Antibody mutations against a MOSC domain-containing protein

The starting design is an antibody Fv that sits across a patch of helices and loops on a MOSC domain-containing protein from Sphingomonadales. All structures and binding effects here come from prediction, with no laboratory measurement behind them.

Target: MEATVIALASDAIHRVSKIRRDSLRLIAGLGVEADAHAGLTMQHRSRWVKQRTVPNLRQVHLIHGELFEDLAGKGFDVAPAVMGENVTTRGIDLLNLSQGARLRLGGALIEITGLRNPCFKLNQIAPGLMEAVLEKGPGKTLNRKAGIMAIVIESGEVAVGDSITLESTPAIRVPLKPV

Starting design: VH: QVQLTESGPGLVAPSQSLSITCTVSGFSLTKYQVHWVRQPPGKGLEWLVVILADGSATYNSALKSRLSISKDNSKSQVFLKMNSLQTDDTAMYYCARWNSDNYWGQGTTLTVSS VL: DIELTQSPATLSVTPGDSVSLSCRASQSVNILLHWYQQKSHESPRLLIKYASESVSGIPSRFSGSGSGTDFTLSINSVETEDFGMYFCQQGHSRPVTFGGGTKLEIK

A model of the two together, with the target as the first chain:
């Protein structure tokens, strides 16, 4: 019933899956401390070159833990962190959150930016995995089930077992799109 | 509270058929897959088959012509059948659930002997 | 089929030693590699899942590493209850396959 963090993961190396952690430090404007995906924007800002205006909208990746039970029933040997997410949740319908909704994760505050677009690298984990999280709906629509992306608004620590609270959401829901 | 329990005939003659039942509790067969694995005495583990939540199955190709699997979701039972038994089919037979949590039955011994 | 080759076949050690067991896959299994312990007349017991993830109830002296094709199970300061058989298993592709095992025995 209550929304909680059930798993956390990060990796200093760029690879598809991540390493499980008991806690993560989220850093405002950057993402997950010591995670490989946190460094791309900082490289541009450390050179006396005019800052590029391509914001990192993919600072934190979250997947609802219920997805892993569905995938297991379909024959996939996957579990939290295997698909590269930083945060695995229980008890919150992540895919129906609005763009711009803000979630409190333990001590950190994040803002939802969009859907994770599944890519062919998921099939490197297991044959057919990308197709399993990219379902066709009515009228050629695609239901992307591989989680959501966020940016960090307030720095803080997140631990396994922490509560997840929806602190704010836009008055008019903005459906998530791939980012 | 997740449990899997195998039951079978124990001893059968060569060329006969085997039927082994895996009875599960603590989870639904409509949501989880179940595997069968065997282990000949003193030897390694050999995967046989999986039945998925939707009832579809994938078999070890070397044994495919002799194996079939089915289930009864309402009785929480999975059924493994093997035809044309040979003496080298003598093994401990396990059923297992291998999601992120890992559960095995205690196994049931099959001896194929004349 | 993905073949898993375990080495050494037998490892003789004294309690208190630290050891490493190898599992090599014939093609990449990403991190979908799991380690089991099996004692005589018992079902396999999961020790490490997804190459390096700890399992509840398993002593911290067990750890795993690797990805792709090369995997290692490490046991820090072997205890007398650790003697037995160790198997790796891949969940990447069907058929599911197991390694041939490493026997850990007292020297």
């Amino acid at each position: 019933m209550e929304a909680t963090v059930i798993a956390l993961a990060s990796d200093a190396i760029h690879r598809v899956s991540k390493i499980r952690r008991d806690s993560l430090r989220l850093i405002a404007g950057l993402g997950v401390e010591a995670d490989a995906h946190a460094g791309l924007t900082m490289q541009h800002r450390s050179r006396w070159v005019k800052q590029r205006t391509v914001p990192n909208l993919r600072q934190v990746h979250l997947i609802h833990g219920e997805l892993f039970e569905d995938l297991a029933g379909k024959g996939f040997d996957v579990a939290p962190a295997v698909m590269g997410e930083n945060v695995t949740t229980r008890g919150i319908d992540l895919l129906n959150l609005s763009q711009g909704a803000r979630l409190r994760l333990g001590g950190a505050l994040i803002e939802i930016t969009g859907l994770r677009n599944p890519c062919f690298k998921l099939n490197q984990i297991a044959p057919g995995l990308m197709e399993a999280v990219l379902e066709k709906g009515p009228g050629k629509t695609l239901n992307r089930k591989a989680g959501i992306m966020a940016i960090v608004i307030e720095s803080g620590e997140v631990a396994v077992g922490d509560s997840i609270t929806l602190e704010s959401t836009p008055a008019i829901r903005v459906p998530l799109k791939p980012v | 509270q997740v449990q899997l329990t195998e039951s079978g005939p124990g001893l059968v003659a060569p060329s006969q058929s085997l039927s082994i039942t895996c009875t599960v509790s603590g989870f639904s067969l409509t949501k989880y897959q179940v595997h069968w694995v065997r282990q000949p005495p003193g030897k390694g583990l050999e995967w046989l088959v999986v039945i998925l939540a939707d009832g579809s199955a994938t078999y070890n190709s070397a044994l495919k012509s002799r194996l079939s699997i089915s289930k009864d979701n309402s009785k929480s039972q999975v059924f493994l059948k093997m035809n044309s038994l040979q003496t080298d089919d003598t093994a401990m037979y396990y059923c297992a659930r291998w999601n992120s949590d890992n559960y095995w039955g205690q196994g049931t011994t099959l001896t194929v002997s004349s | 089929d993905i073949e898993l080759t375990q080495s050494p076949a037998t490892l003789s050690v004294t309690p208190g030693d630290s050891v490493s067991l190898s599992c090599r896959a014939s093609q990449s299994v990403n991190i979908l590699l799991h380690w089991y312990q099996q004692k005589s007349h018992e079902s396999p017991r999961l020790l490490i899942k997804y190459a390096s993830e700890s399992v509840s109830g398993i002593p911290s002296r067990f750890s795993g590493s690797g990805s792709g094709t090369d995997f290692t199970l490490s046991i820090n300061s072997v205890e007398t209850e650790d003697f037995g058989m160790y198997f790796c298993q891949q969940g990447h592709s069907r058929p599911v396959t197991f390694g041939g095992g490493t026997k850990l025995e007292i020297k």

Numbering is sequential along each chain, and residues without a chain label belong to the target. Heavy-chain Gln33, Leu52, Ala53 and Asn99 meet the stretch from Ala72 to Gly75. Light-chain His34 and Tyr50 hydrogen-bond to Asp77, and light-chain Glu53 forms a salt bridge with Arg20. Light-chain Asn30 and Leu32 rest against Ile125, while light-chain His92 reaches Gln124 and Pro127. Each mutant is built on, and compared with, the best design so far, called the reference.

What does light-chain Tyr50Arg do to complex formation? It is predicted to be strongly disfavoured. The tyrosine hydrogen-bonds to Asp77 and lies against Asp77, Val78, Ala79 and Val82, whereas the mutant has no reliable placement. Arginine could pair with an aspartate, but probably cannot replace a flat ring on this largely nonpolar surface.

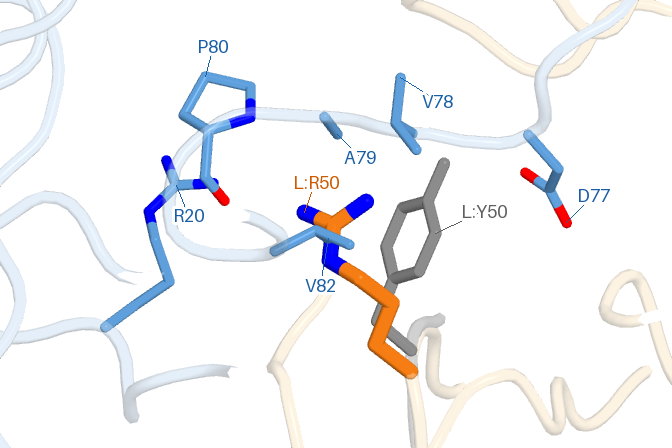
Light-chain Tyr50Arg overlaid on the reference pose near Asp77, Val78, Ala79 and Val82, with the old side chain gray, the new one orange and target residues blue. In every panel, a dashed line is a polar contact in that particular model; the discussion ignores those that don't recur across predictions.

Would heavy-chain Lys31Asn + light-chain Tyr50Leu + His92Leu + Arg94Thr bind more weakly or more strongly? Much more weakly, the prediction says. No dependable pose emerges. Heavy-chain Lys31 and light-chain Arg94 only graze the target in the reference, so the likelier costs are the two leucines, which cannot make the side-chain hydrogen bonds to Asp77 and the Gln124 backbone.

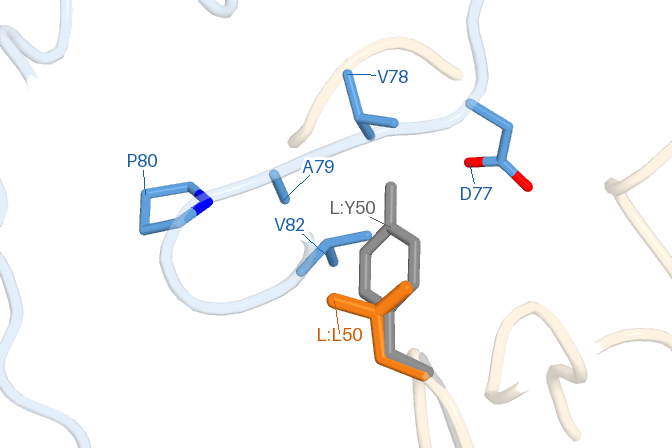
Light-chain Tyr50Leu overlaid on the reference pose beside Asp77, Val78, Ala79 and Val82.

Up, down or flat: where does binding go with heavy-chain Lys31Arg + light-chain Gly91Ser + His92Phe + Arg94Pro? Sharply down, as modelled. The complex is too uncertain to read. Phenylalanine cannot copy the histidine's bond to Gln124, serine adds bulk near Asp77, and proline restricts the loop, but these possible causes cannot be separated.

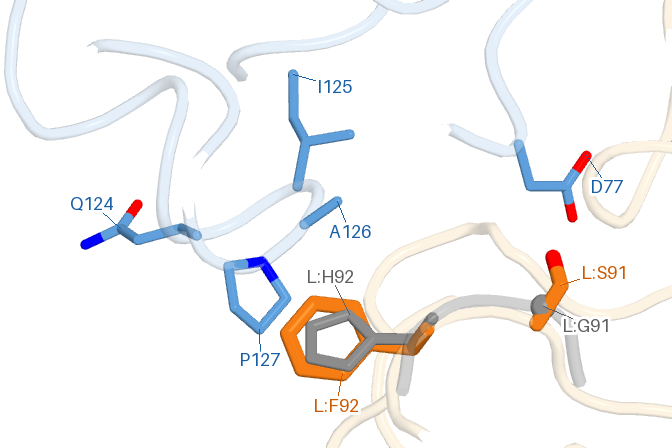
Light-chain His92Phe + Gly91Ser overlaid on the reference pose near Asp77, Gln124 and Pro127.

Is light-chain Asn30Thr + Arg94Ser likely to strengthen binding? No, it is predicted to weaken it greatly. The asparagine rests on Ile125, the arginine just brushes Lys74 and Gly75, and the mutant finds no convincing pose. Those modest contacts do not explain so large a loss.

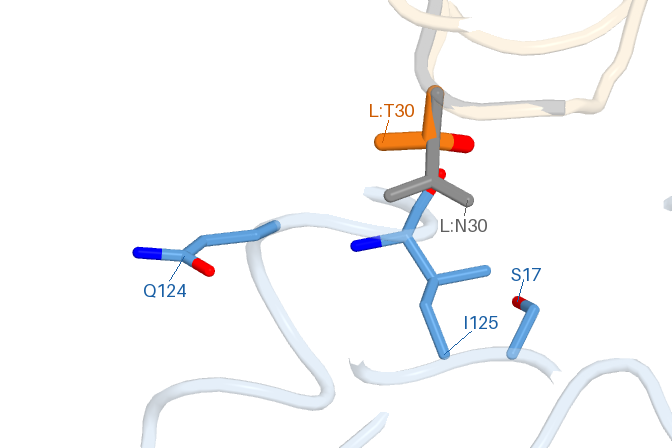
Light-chain Asn30Thr overlaid on the reference pose near Ser17, Gln124 and Ile125.

How does heavy-chain Trp98Arg + light-chain Asn30Ser affect complex formation? It is predicted to be favoured, and this mutant becomes the reference. The arginine skims Asp77 as the tryptophan did, and the serine keeps the contact with Ile125. The contacts hardly change, so they do not account for the gain.

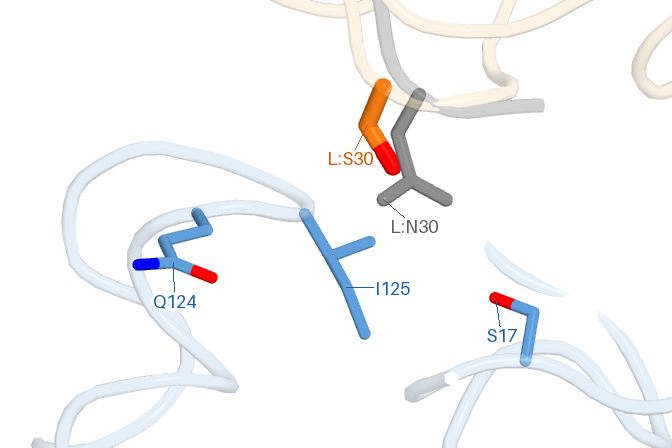
Light-chain Asn30Ser beside Ser17, Gln124 and Ile125.

Would heavy-chain Asn99Ser + Ser100Ile + Asn102Tyr + light-chain His92Ser bind more weakly or more strongly? More strongly, by prediction, and all four are carried forward. Heavy-chain Ser99 eases off Ala72, but Ile100 gains nonpolar contact with Phe68 and Ala79, and Tyr102 reaches Asp77 with a new hydrogen bond. Light-chain Ser92 bonds to the backbone of Ile125, where the histidine used that of Gln124. Broader coverage plausibly helps, though no single mutation can claim the credit.

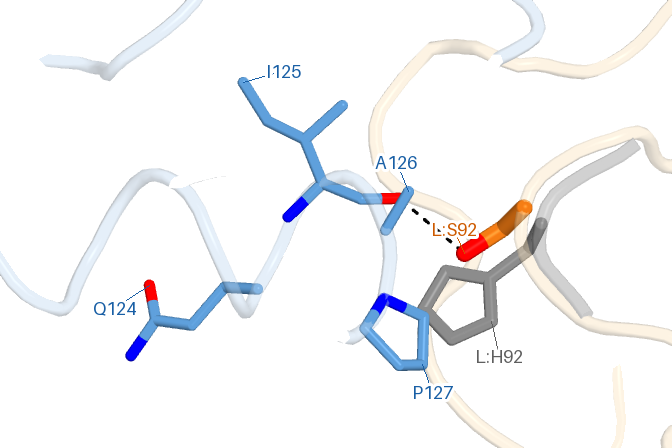
Light-chain His92Ser beside Gln124, Ile125, Ala126 and Pro127.

Does light-chain Leu32Asn send binding up, down or nowhere? Far down, in the model. The leucine spans Asp77 and Ile125, and with asparagine the antibody has no settled position. The two side chains are similar in size, which suggests that nonpolar character is what matters beside Ile125.

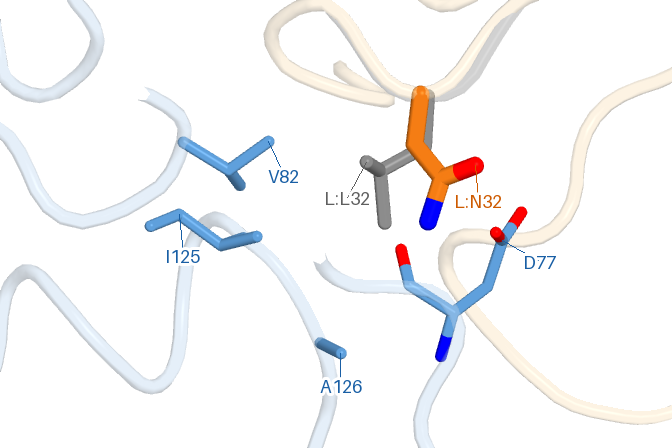
Light-chain Leu32Asn overlaid on the reference pose among Asp77, Val82 and Ile125.

Is heavy-chain Ser99Asp + light-chain Ser30Gln + Ile31Leu + His34Lys likely to strengthen binding? No, a large loss is predicted. The pose shifts. Light-chain Gln30 and Leu31 engage the loop from Asn123 to Pro127, and light-chain Lys34 forms a salt bridge with Asp77 in place of the histidine's hydrogen bond. Meanwhile heavy-chain Asp99 ends up near Ala79 and Pro80, and heavy-chain Gln33 and Leu52 lose contacts with Ala72, Gly75 and Lys74. The gains on one side apparently fail to repay the losses on the other.

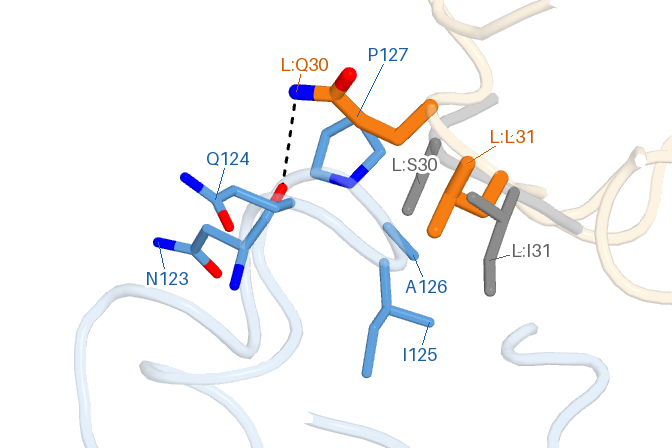
Light-chain Ser30Gln + Ile31Leu along Asn123 to Pro127, with the reference laid onto the mutant's pose.

What happens to complex formation with light-chain Leu32Asp? It is predicted to be heavily disfavoured, with no trustworthy pose. As with asparagine, a polar group replaces the leucine against Ile125, and this time its negative charge may also repel Asp77.

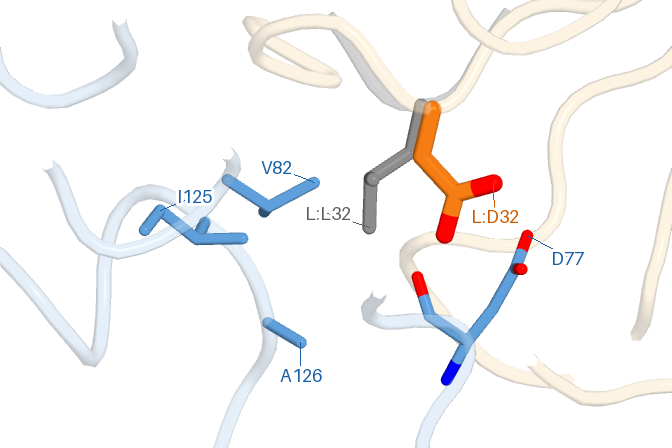
Light-chain Leu32Asp overlaid on the reference pose among Asp77, Val82 and Ile125.

Would heavy-chain Lys31Val + light-chain Ser30Arg bind more weakly or more strongly? Far more weakly, according to the model, which cannot place the mutant with confidence. The lysine only skims Glu69 and Gly73, while the serine sits against Ile125. Arginine may be too long for that spot, but the valine could also contribute.

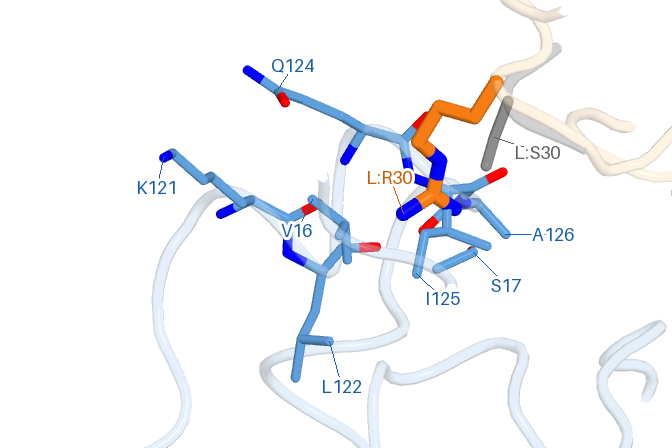
Light-chain Ser30Arg overlaid on the reference pose near Ser17, Lys121, Gln124 and Ile125.

Up, down or flat: what does heavy-chain Arg98Leu do to binding? Up, as computed, making this mutant the reference. By this stage the arginine forms a salt bridge with Asp77, which leucine only brushes, but after the mutation heavy-chain Tyr32 gains contact with Glu69 and Ala72. Leucine may let the neighbouring loop seat better, and a salt bridge does not always repay the cost of stripping water from its charges.

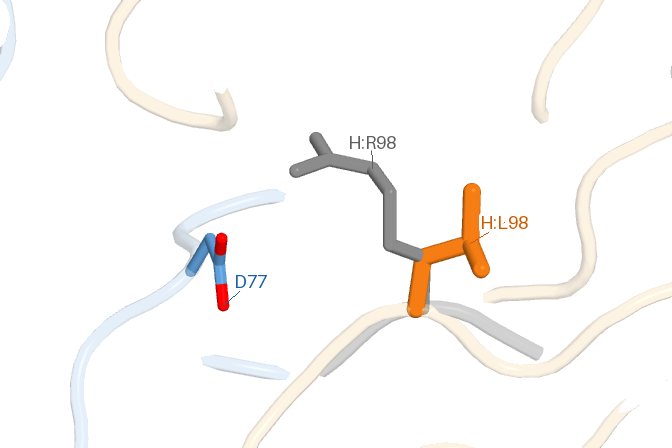
Heavy-chain Arg98Leu beside Asp77.

Is heavy-chain Ser99Lys + light-chain Tyr50Met likely to strengthen binding? No, it is expected to weaken it severely. Methionine still touches Asp77, Val78 and Val82, but lacks the tyrosine's hydrogen bond and its Ala79 contact. The lysine leans on Ala72, while heavy-chain Gln33 loses its packing there and heavy-chain Ile100 leaves Phe68. A new bond from light-chain Arg94 to the Lys74 backbone does not compensate. Either mutation could be responsible.

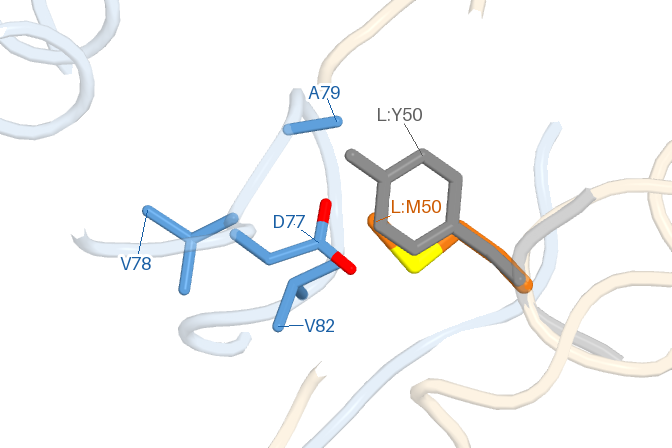
Light-chain Tyr50Met beside Asp77, Val78, Ala79 and Val82.

How does heavy-chain Ser99Tyr affect complex formation? It is predicted to leave it about unchanged, so serine stays. Where serine makes only glancing contact, the ring covers Ala72, Gly75, Phe76 and Asp77. However, heavy-chain Tyr32 and Gln33 lose packing against Ala72, and heavy-chain Lys31 loses a backbone bond to Gly73. The gains and losses seem to cancel.

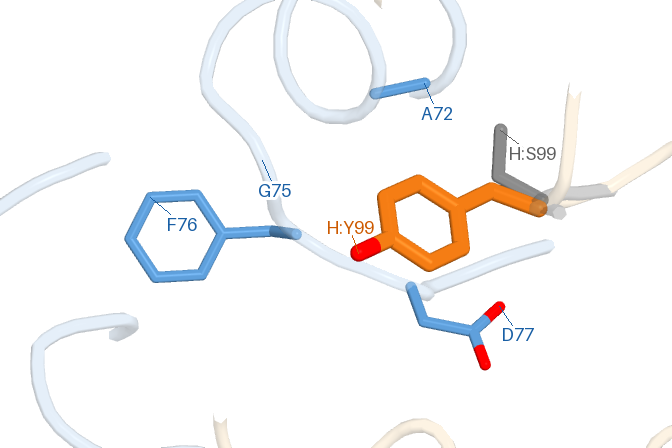
Heavy-chain Ser99Tyr beside Ala72, Gly75, Phe76 and Asp77.

Would heavy-chain Tyr102Phe bind more weakly or more strongly? Probably neither, as the predictions are roughly equal, and tyrosine is kept. Removing the hydroxyl removes a hydrogen bond to Asp77, while heavy-chain Ser99 comes into closer contact with that residue. The bond appears dispensable, perhaps because Asp77 has other partners.

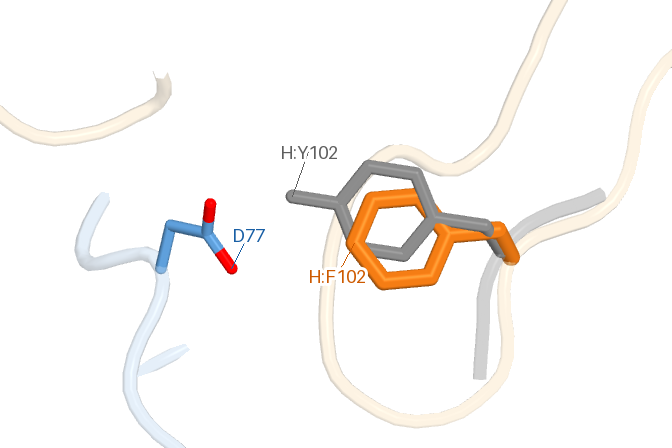
Heavy-chain Tyr102Phe beside Asp77.

Does heavy-chain Ser99Leu move binding up, down or not at all? Down, by prediction. Leucine covers the same target residues as tyrosine did here, but heavy-chain Gln33 loses packing with Ala72 and light-chain Tyr50 with Val78. Again, added bulk seems to come at the neighbours' expense, though the contacts do not show why leucine fares worse than tyrosine.

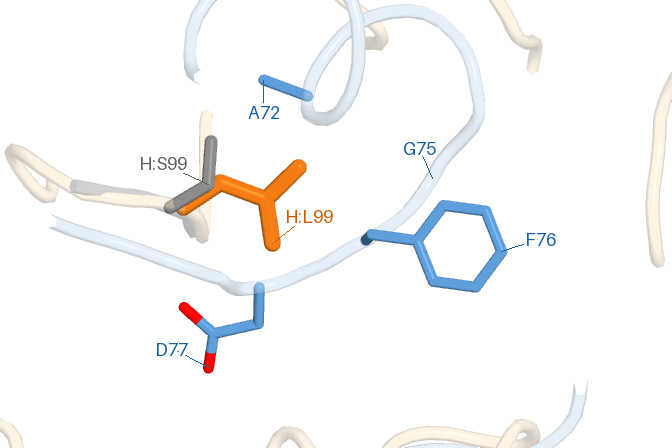
Heavy-chain Ser99Leu beside Ala72, Gly75, Phe76 and Asp77.

Is heavy-chain Lys31Arg + light-chain Ser30Asn + Gly91Ser + Ser92Phe likely to strengthen binding? No, the modelled binding is far weaker. Heavy-chain Arg31 adds a salt bridge to Asp70. Light-chain Asn30 stays on Ile125, Ser91 bonds to Asp77, and Phe92 spreads over Gln124 to Pro127 while giving up the bond to the Ile125 backbone. Light-chain Ile31, Leu32 and Tyr50 lose contact with Ser17, Asp77 and Val78, respectively, so the additions may be unseating the light chain.

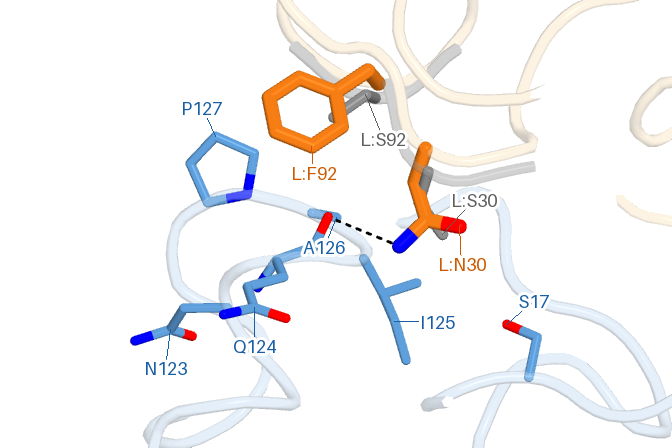
Light-chain Ser92Phe + Ser30Asn near Ser17, Gln124, Ile125 and Pro127.

The best design overall is the one reached with heavy-chain Arg98Leu. Relative to the start it carries heavy-chain Trp98Leu + Asn99Ser + Ser100Ile + Asn102Tyr and light-chain Asn30Ser + His92Ser. It is predicted to bind far better, with a confidently modelled interface.

Final design: VH: QVQLTESGPGLVAPSQSLSITCTVSGFSLTKYQVHWVRQPPGKGLEWLVVILADGSATYNSALKSRLSISKDNSKSQVFLKMNSLQTDDTAMYYCARLSIDYYWGQGTTLTVSS VL: DIELTQSPATLSVTPGDSVSLSCRASQSVSILLHWYQQKSHESPRLLIKYASESVSGIPSRFSGSGSGTDFTLSINSVETEDFGMYFCQQGSSRPVTFGGGTKLEIK

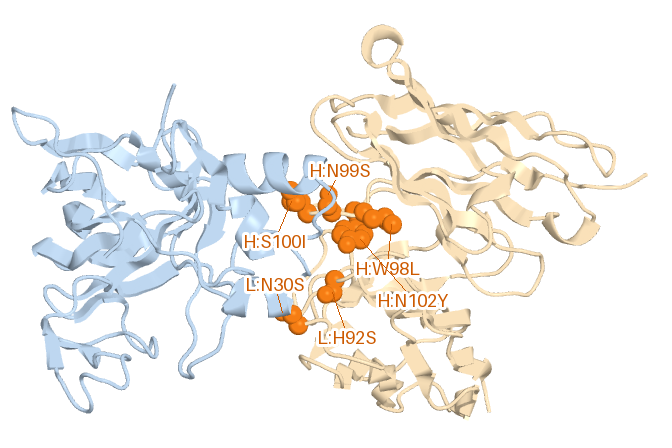
The whole final complex, with the target pale blue, the binder pale orange and side chains that differ from the start as orange spheres.

The predictions favour a binder that holds both sides of this site at once. In the centre, they favour light-chain Tyr50, with its ring over Val78, Ala79 and Val82 and its bond to Asp77, alongside light-chain His34. Toward Ile125, they favour nonpolar light-chain Leu32, flanked by small serines at light-chain 30 and 92. Light-chain Glu53 pairs with Arg20 at the edge. On the other side, heavy-chain residues 31 to 33, 52 and 53 hold Glu69 and the stretch from Ala72 to Gly75, largely through bonds to its backbone. Leucine is preferred to arginine at heavy-chain 98, and serine suffices at 99. Heavy-chain Ile100 offers a nonpolar partner for Phe68, while either tyrosine or phenylalanine serves at heavy-chain 102.

The predictions argue against replacing light-chain Tyr50, putting asparagine or aspartate at light-chain 32, and assuming that Asp77 needs a positive partner. Above all, they give little reward for new contacts that displace existing ones.